# Nanobody variants against RuvC

The target is the crossover junction endodeoxyribonuclease RuvC from Mycobacteriaceae.

Target sequence: MIVVGIDPSLTSTGVAVIKDGRLVHHNHHGRPGKNGASYQSRSRRIRRLAADVVNDVGRWKPDLAAIEQHPYAVGHQGNEFDRAGLWHGIFGQLDWLGIPTVVVHPSTHKVWLTGKGNSKKAEVVAAVQAMYPGQTITCDDEADAIGHALIGAFHLGEPMPFDVKPRHTTGLEKVQWPATA

Starting nanobody (VHH), numbered sequentially along the chain: EVQLVESGGGVVQPGGSLRLSCAASGFALSDASVYWYRQAAGIERELIASISIHGRINYVDSVKGRFTISRDNSENTMYLQMNSLRAEDTGLYYCTALHFRPGGVYTYRAKEYWGQGTLVTVSS

This is the structural model for those sequences.
């Protein structure tokens, strides 16, 4: 089975591909933005970035995609609208391609990878690096994407690159899975 | 009321065999992913075998080729056939299930259930 993980970000969207329980691809995609850019320019950036991401992972013809849930914590930042647009751009294209897609809360993948929902980014990266000692995994967006892909792979019955303990699985009850097999 | 009830634990010599059973009530095993965990003295429980909701089977390397997980949906029971038992297989064995139920329009959510554990002792 082929599972992809996606951690959306305008400047560094993390992607990972797990095939038959093996990490076969990890990358990140971003496009530069400019302060004061027009809505047309922002929309083009979002559309092109979503296409970069979906083209990269879609080539694998995945059986399942796992995308990080978009947080509602909007604050005062002007790009919250654009981040939500990117999320729907990616999700919408995956859906259009008929790729079953699960949405994973950020704390769920942290519990899965480290056993704690409040883990820091460095702890997540260290856990993922320990799972794949022959690879260099220093980008936290790629590490998060790997975490999402591993949750999907576990659901499909793939082997895991770490010893799964009860403290890792406690967050899985929060996941809403697509009804497709 | 959901229950998972393990049985079949006991004392066996090295090289021997045991079959563990896990009888489920309150839900259909066909609607769940099912798992066996093992806890040796002084360490955390660890996953050793699984059947996914899609019927895919996985084992950890230390039991692969010696243990066989299976389920009988007509009996609503899952099994762990343990062959070529070693001293390091000694421990408490737990069955668990992630029961998938409707979570919204066209989605499913899992609820995790645990058995009480059954003791396996491999000694001369």
């Amino acid at each position: 089975m082929i599972v992809v993980g996606i951690d959306p970000s305008l400047t560094s969207t993390g992607v990972a591909v797990i095939k038959d329980g093996r990490l076969v691809h990890h990358n990140h995609h971003g496009r530069p933005g400019k302060n004061g850019a027009s809505y047309q320019s922002r929309s083009r950036r979002i559309r092109r970035l979503a296409a970069d991401v979906v083209n990269d992972v879609g080539r694998w013809k995945p059986d399942l995609a796992a995308i990080e849930q978009h947080p509602y914590a909007v604050g005062h930042q002007g790009n919250e609208f654009d981040r939500a647009g990117l999320w729907h751009g990616i999700f919408g294209q995956l859906d259009w391609l008929g790729i079953p897609t699960v949405v994973v809360h950020p704390s769920t993948h942290k519990v899965w990878l480290t056993g704690k929902g409040n883990s820091k980014k460095a702890e997540v990266v260290a856990a993922v690096q320990a799972m794949y000692p022959g690879q260099t995994i220093t980008c936290d967006d790629e590490a998060d994407a790997i975490g999402h892909a591993l949750i999907g792979a576990f659901h499909l019955g793939e082997p895991m690159p770490f010893d799964v303990k009860p403290r890792h699985t406690t967050g899985l009850e929060k996941v809403q899975w697509p009804a497709t097999a | 009321e959901v229950q998972l009830v393990e049985s079949g634990g006991g004392v066996v010599q090295p090289g021997g065999s045991l079959r563990l059973s896990c009888a489920a009530s309150g839900f259909a095993l066909s609607d769940a992913s099912v798992y066996w965990y093992r806890q040796a003295a002084g360490i955390e429980r660890e996953l050793i075998a699984s059947i996914s909701i899609h019927g895919r089977i996985n084992y950890v390397d230390s039991v692969k080729g010696r243990f066989t997980i299976s389920r009988d949906n007509s009996e609503n029971t899952m099994y762990l056939q343990m062959n070529s038992l070693r001293a390091e297989d000694t421990g408490l064995y737990y069955c668990t299930a992630l029961h998938f139920r409707p979570g919204g329009v066209y989605t499913y959510r899992a609820k995790e259930y645990w058995g009480q554990g059954t003791l396996v002792t491999v000694s001369s």

All structures and binding effects here are computational predictions, with no experimental measurements behind them.

## CDR3 along the target's C-terminal stretch

Should the binder carry I53M, R109L and A110F, its predicted affinity falls far below that of the start, which is the current lead. In that lead, Arg109 hydrogen-bonds to the backbone of target Glu173 and rests against Gln176, while binder Ile53 and Ala110 only graze the target. Leucine cannot make that side-chain bond, and phenylalanine may be too bulky, but the candidate has no reliable modelled complex to confirm either idea.

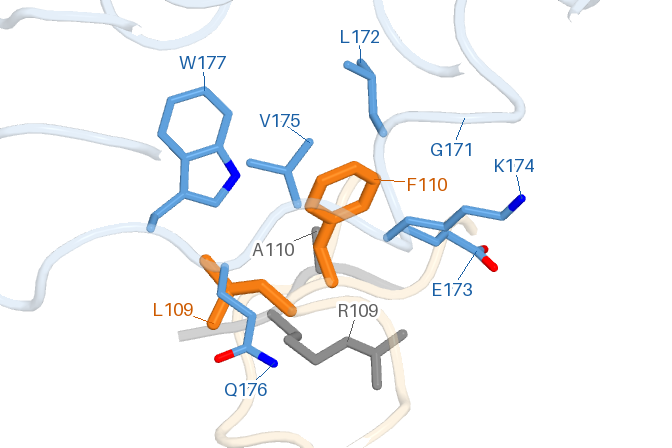
R109L and A110F overlaid on the lead's pose near target Glu173 and Gln176, with old side chains gray, new ones orange and target residues blue. Each close-up shows one of several predicted models, with close polar atoms joined by dashes; the text goes by what most predictions agree on, which may be fewer bonds.

Y108D, A110H and K111R, applied to this binder, yield a much looser predicted binder with no dependable placement. The lead's Tyr108 pairs backbones with target Trp177 and leans on Ala179, and its Lys111 forms a salt bridge with target Glu173. Arginine keeps the charge, so the lost ring or the enlarged position 110 seems the likelier cause.

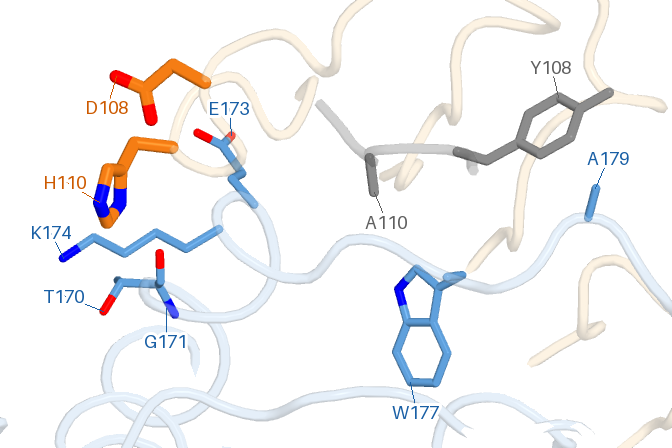
Y108D and A110H overlaid on the lead's pose, beside target Glu173, Trp177 and Ala179.

With H54K, Y106F and T107S in place, the binder is predicted to underperform the current lead badly, and its docking is uncertain. In the lead, His54 touches target Leu156, Tyr106 pairs backbones with target Ala179, and Thr107 hydrogen-bonds to target Gln176. A charged lysine may suit the leucine poorly, and serine may support an extended strand less well than threonine.

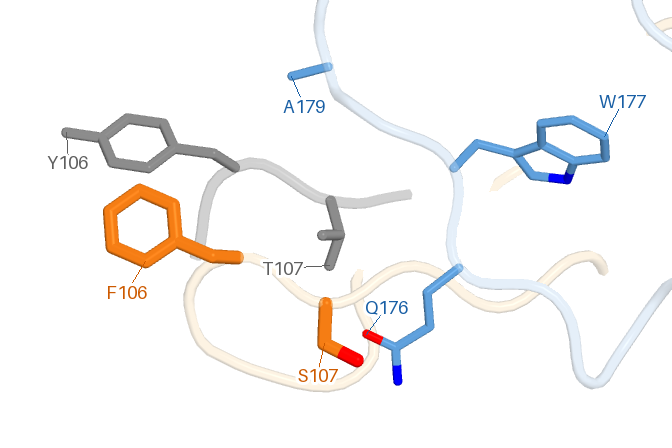
Y106F and T107S overlaid on the lead's pose, beside target Gln176, Trp177 and Ala179.

What the I57Q, F100Y and Y108W candidate does to predicted binding is reduce it sharply. The lead's Ile57 makes no lasting contact, but its Phe100 nestles against target His155 and Trp177. An added hydroxyl there, or a larger ring at binder position 108, could disturb the fit, though no trustworthy complex emerges to show it.

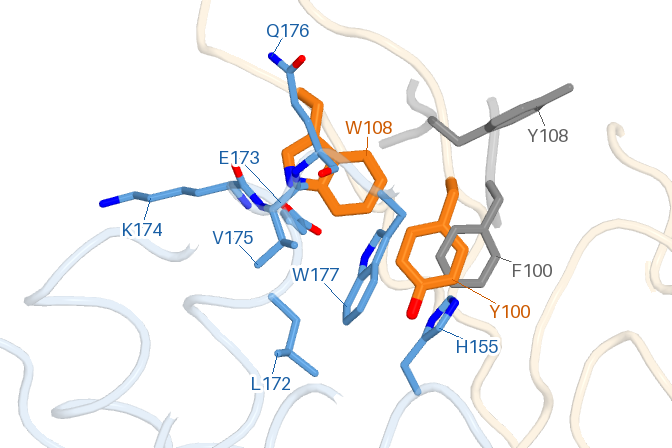
Y108W and F100Y overlaid on the lead's pose, near target His155, Leu172 and Trp177.

## CDR2 and the target's His155 to Glu158 segment

As a variant of the current lead, S52R with I53L and L98I is a far weaker predicted binder, without a settled orientation. The lead's Ser52 lies just off target His155, Leu156 and Gly157, where a helix ends and arginine may lack room. Binder Ile53 and Leu98 make only glancing contacts, though their altered branching could also matter.

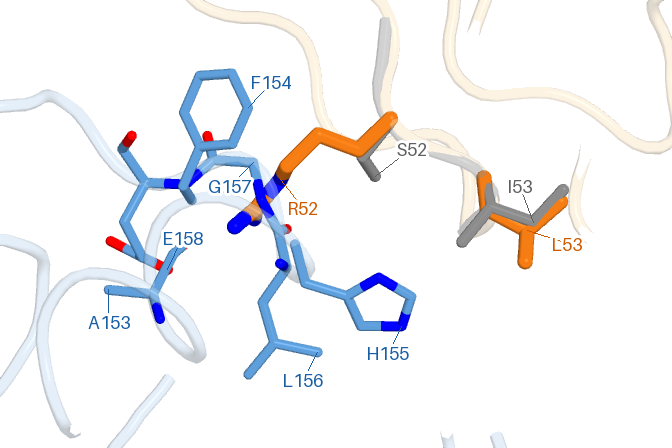
S52R and I53L overlaid on the lead's pose, beside target His155, Leu156 and Gly157.

Should the binder carry S52R, R56S and T107S, its computed affinity drops steeply and its placement becomes unclear. The lead's Arg56 forms a salt bridge with target Glu158, bonds to the Leu156 backbone and lies against Met1. Serine has neither that reach nor that charge, and arginine at binder position 52 apparently does not compensate.

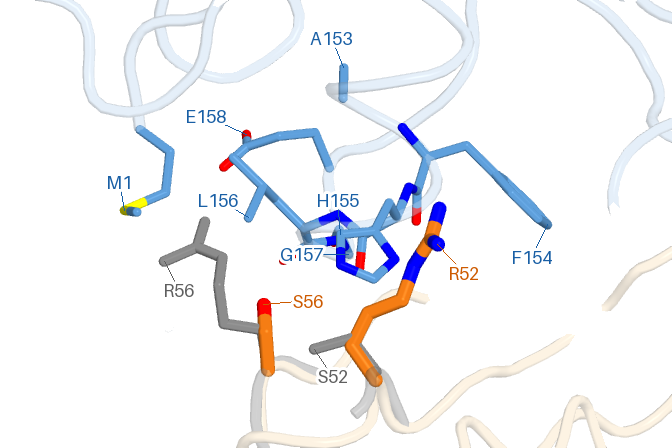
S52R and R56S overlaid on the lead's pose, near target Met1, Leu156 and Glu158.

R56Y, G103Y and R109Y together yield a much looser predicted binder, with no credible docked structure. Tyrosine cannot reproduce the salt bridge from binder Arg56 to target Glu158, which is one plausible cost. The other rings replace binder Gly103 and Arg109, both near target Gln176, and might crowd it.

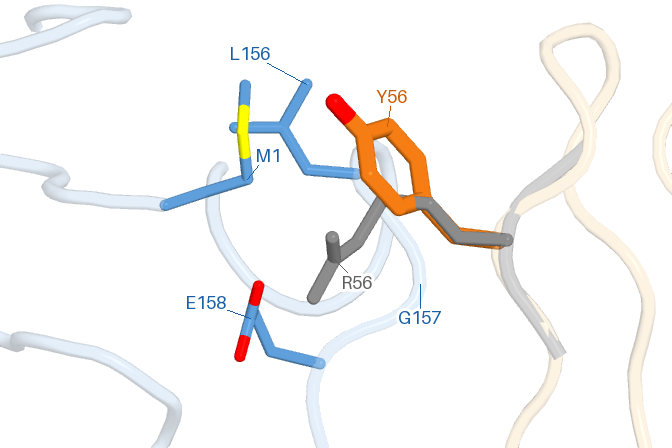
R56Y overlaid on the lead's pose, beside target Met1, Gly157 and Glu158.

With H54Y, G103I and Y106N in place, the binder is predicted to outperform the current lead. Where His54 meets only target Leu156, Tyr54 also reaches target His155 and Thr180, hydrogen-bonding to the histidine. Binder Ile103 presses on target Gln176, which glycine scarcely reaches, and binder Asn106 keeps the backbone pairing with target Ala179 while packing against it.

Elsewhere, binder Ser52 gains a hydrogen bond to the target's Leu156 backbone, and binder Thr107 loses its bond to target Gln176. Broader packing probably explains the gain, though no single change can be credited. All three carry forward into the new lead.

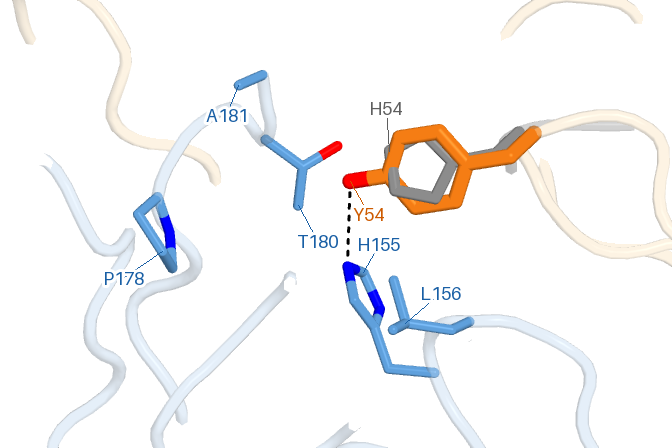
H54Y with target His155, Leu156 and Thr180.

## CDR3 around target Glu173

What Y108M, R109Y and A110V do to predicted binding, relative to the new lead, is weaken it greatly, leaving no well-defined complex. The lead's Tyr108 lies on target Ala179, and its Arg109 on target Glu173 and Gln176. Reshaping these neighbours and enlarging binder Ala110 may unsettle the strand that pairs with target Trp177.

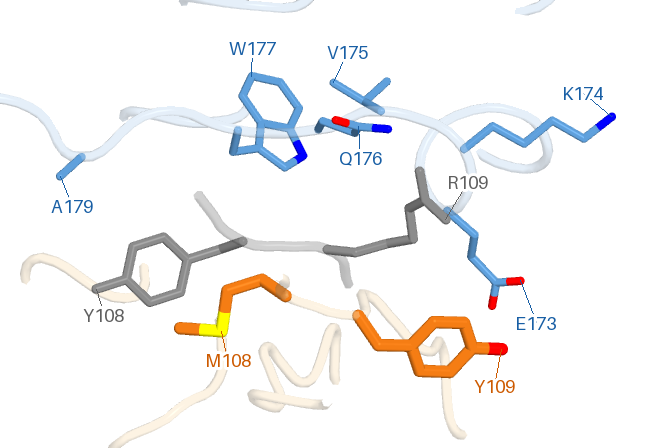
Y108M and R109Y overlaid on the lead's pose, near target Glu173, Gln176, Trp177 and Ala179.

As a variant of the current lead, N106R with R109S and E112T is a stronger predicted binder. Binder Glu112 hydrogen-bonds to target Thr169 but puts a negative charge beside target Glu173. Thr112 gives up that bond, keeps the backbone bond to Glu173, adds a side-chain bond to it and touches target Thr170. Replacing repulsion with a hydrogen bond plausibly helps, although the change is not tested alone.

Binder Arg106 retains the pairing with target Ala179, while binder Ser109 makes no lasting contact. The binder's Ile53 and Leu98 settle onto target Thr180 and Leu172 respectively, and its Tyr54 loses the bond to target His155. This candidate becomes the current lead.

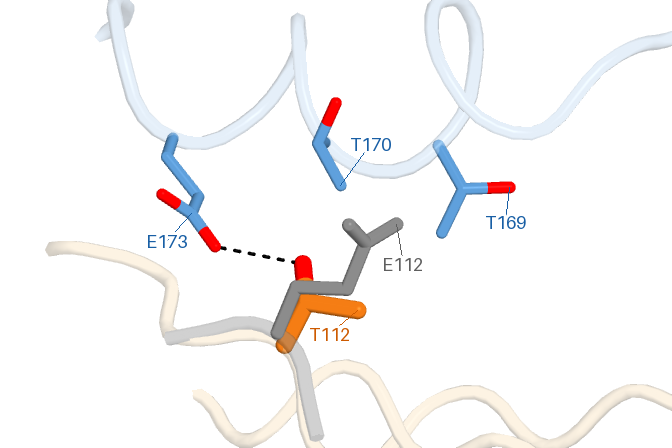
E112T with target Thr169, Thr170 and Glu173.

Should the binder carry R56E, I103F and A110R, its expected affinity plunges and it cannot be placed reliably. Glutamate at binder position 56 would face target Glu158 with a like charge. Arginine may overfill the space Ala110 occupies beside target Leu172, Glu173 and Trp177, and phenylalanine may fit target Gln176 differently from isoleucine.

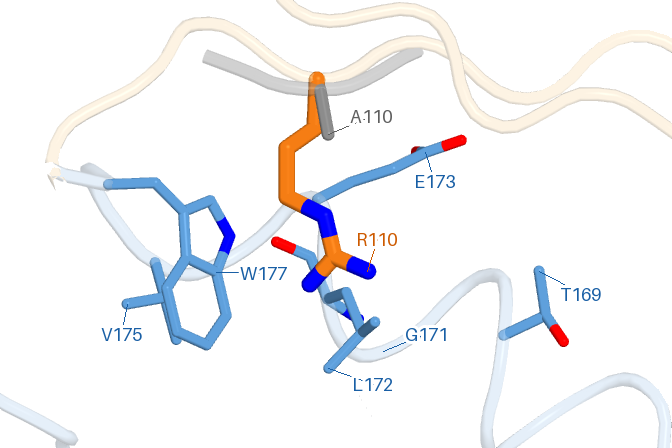
A110R overlaid on the lead's pose, among target Leu172, Glu173 and Trp177.

## Both loops around target His155 and Trp177

Y54M, N58Y and Y108V yield a binder predicted to be about equivalent to the current lead, which stays. Binder Met54 keeps only the contact with target Thr180. Binder Tyr58 still meets target Pro159 but lacks asparagine's bond to the Gly157 backbone, and binder Tyr35 leaves target Phe154. Binder Val108 preserves the backbone pairing with target Trp177 and adds packing on it, perhaps offsetting those losses.

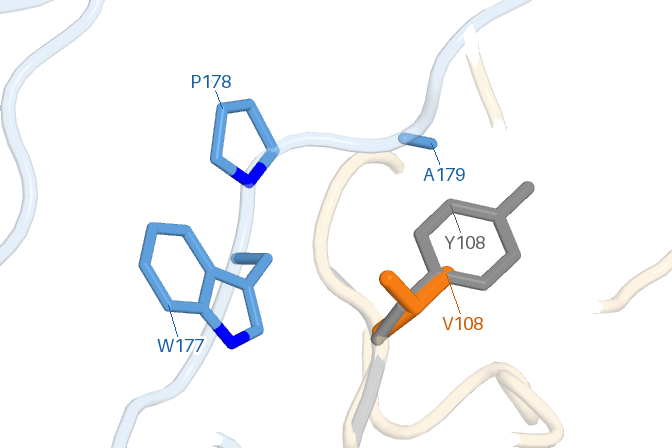
Y108V with target Trp177, Pro178 and Ala179.

With F100N, A110K and T112N in place, the binder falls far short of the current lead in predicted binding. Asn100 loses phenylalanine's hold on target His155 and Trp177, and binder Lys110 touches them instead, probably a poor substitute for an aromatic ring. Binder Asn112 keeps the backbone bond to target Glu173 but not the side-chain one. The binder's Ile53 and Leu98 also lose their packing, although its Tyr54 regains the bond to target His155.

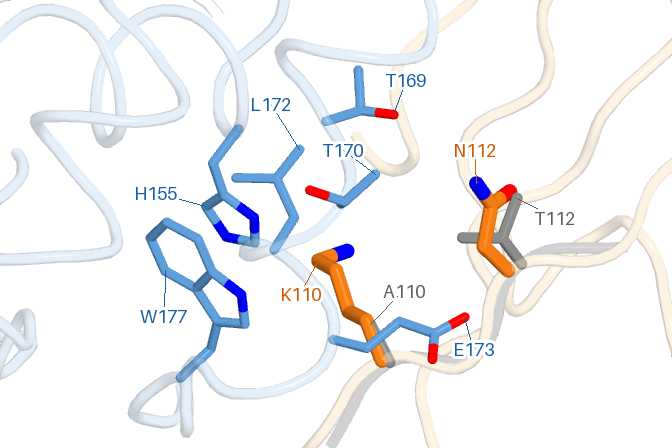
A110K and T112N with target His155, Glu173 and Trp177.

What R56V, T96Y and A110F do to computed binding is reduce it severely, with no convincing bound arrangement. Valine cannot form the salt bridge to target Glu158. The lead's Thr96 and Ala110 sit at the edge of contact, near target Thr169 and Leu172 respectively, so large rings there may clash.

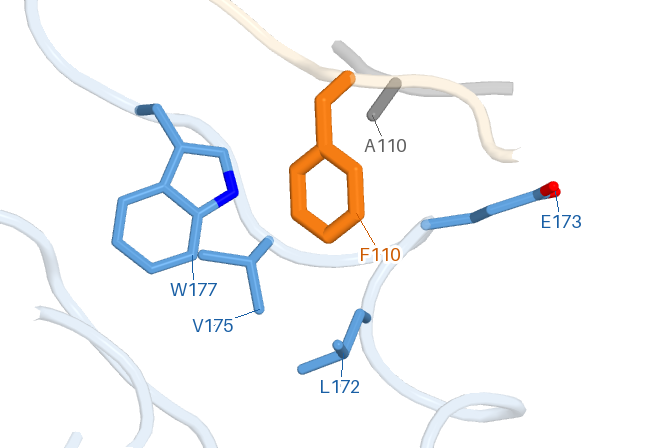
A110F with target Leu172, Glu173, Val175 and Trp177.

As a variant of the current lead, S52G with Y54F and Y108K is a much weaker predicted binder. Gly52 loses serine's bond to the target's Leu156 backbone. Binder Phe54 touches target Leu156 and Ala181 but no longer Met1, His155 or Thr180, and binder Ile53 and Arg56 shift their contacts. Because binder Lys108 keeps the pairing with target Trp177 and adds a bond to the Ala179 backbone, the CDR2 changes look more responsible.

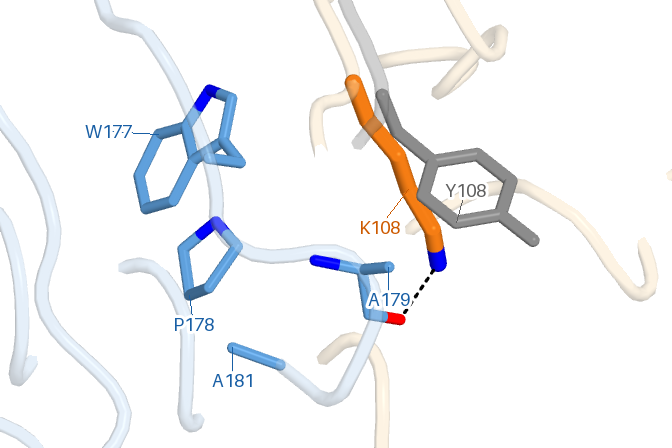
Y108K with target Trp177, Ala179 and Ala181.

## CDR3 from target Thr169 to Thr180

Should the binder carry N58F, K111Q and T112A, its predicted affinity holds about steady, and the lead is unchanged. Binder Phe58 stays on target Pro159 without bonding to Gly157, and binder Gln111, like the lysine, only skims target Glu173. Binder Ala112 loses the side-chain bond to Glu173 but keeps the backbone one, hinting that shedding the negative charge matters more than threonine's hydroxyl. A bond from binder Tyr54 to target His155 and packing of binder Trp114 on target Thr170 may also compensate.

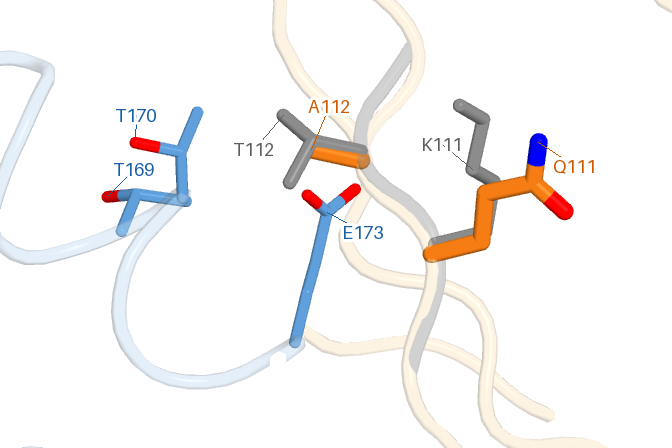
T112A and K111Q with target Thr169, Thr170 and Glu173.

T96S, F100W and R106M, applied to the current lead, yield a far looser predicted binder. Binder Trp100 still lies on target His155 and Trp177, and binder Met106 still pairs with target Ala179. Binder Ser96 loses a marginal contact with target Thr169, and binder Ile53 slips off target Thr180. These small differences do not explain so large a drop.

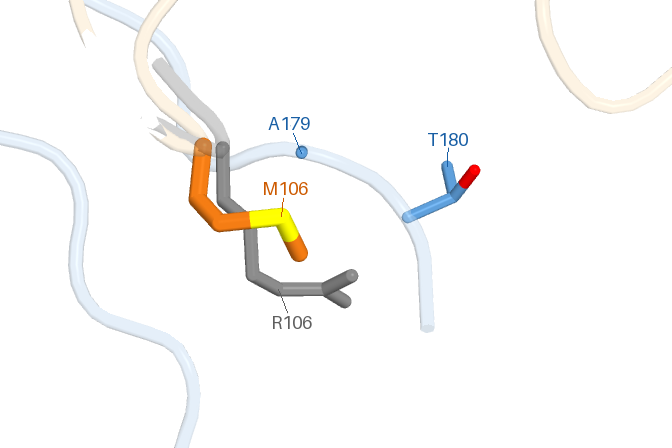
R106M with target Ala179 and Thr180.

## The whole interface

The best design is the lead formed by N106R, R109S and E112T. Relative to the start it carries H54Y, G103I, Y106R, R109S and E112T, and it is predicted to bind far better, with a confidently modelled interface.

Final sequence: EVQLVESGGGVVQPGGSLRLSCAASGFALSDASVYWYRQAAGIERELIASISIYGRINYVDSVKGRFTISRDNSENTMYLQMNSLRAEDTGLYYCTALHFRPIGVRTYSAKTYWGQGTLVTVSS

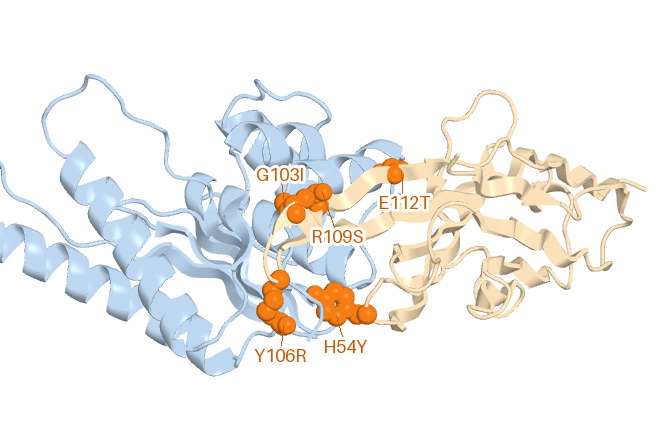
The final complex, with the target pale blue, the binder pale orange and side chains that differ from the start as orange spheres.

## What the predictions favor

Changes always come in groups, so preferences at single positions are inferences. The predictions favor a CDR3 whose backbone at positions 106 and 108 pairs with target Ala179 and Trp177, an arrangement that several side chains support. Around it they favor phenylalanine at 100 against target His155 and Trp177, isoleucine at 103 against target Gln176, and a small uncharged threonine or alanine at 112 beside target Glu173.

In CDR2 they favor Ser52 bonding to the target's Leu156 backbone, Tyr54 spanning target His155, Leu156 and Thr180, and a positive Arg56 opposite target Glu158. Position 58 accepts asparagine or an aromatic ring. The binder's framework residues Tyr37, Glu44 to Leu47 and Trp114 cover target Asp163 to Pro166, and alternatives there are untested.

The predictions argue against acidic side chains facing target Glu158 or Glu173, against enlarging binder Ala110, and against replacing binder Ser52, Arg56 or Phe100. Every candidate that alters one of those four binder residues is predicted to bind far worse.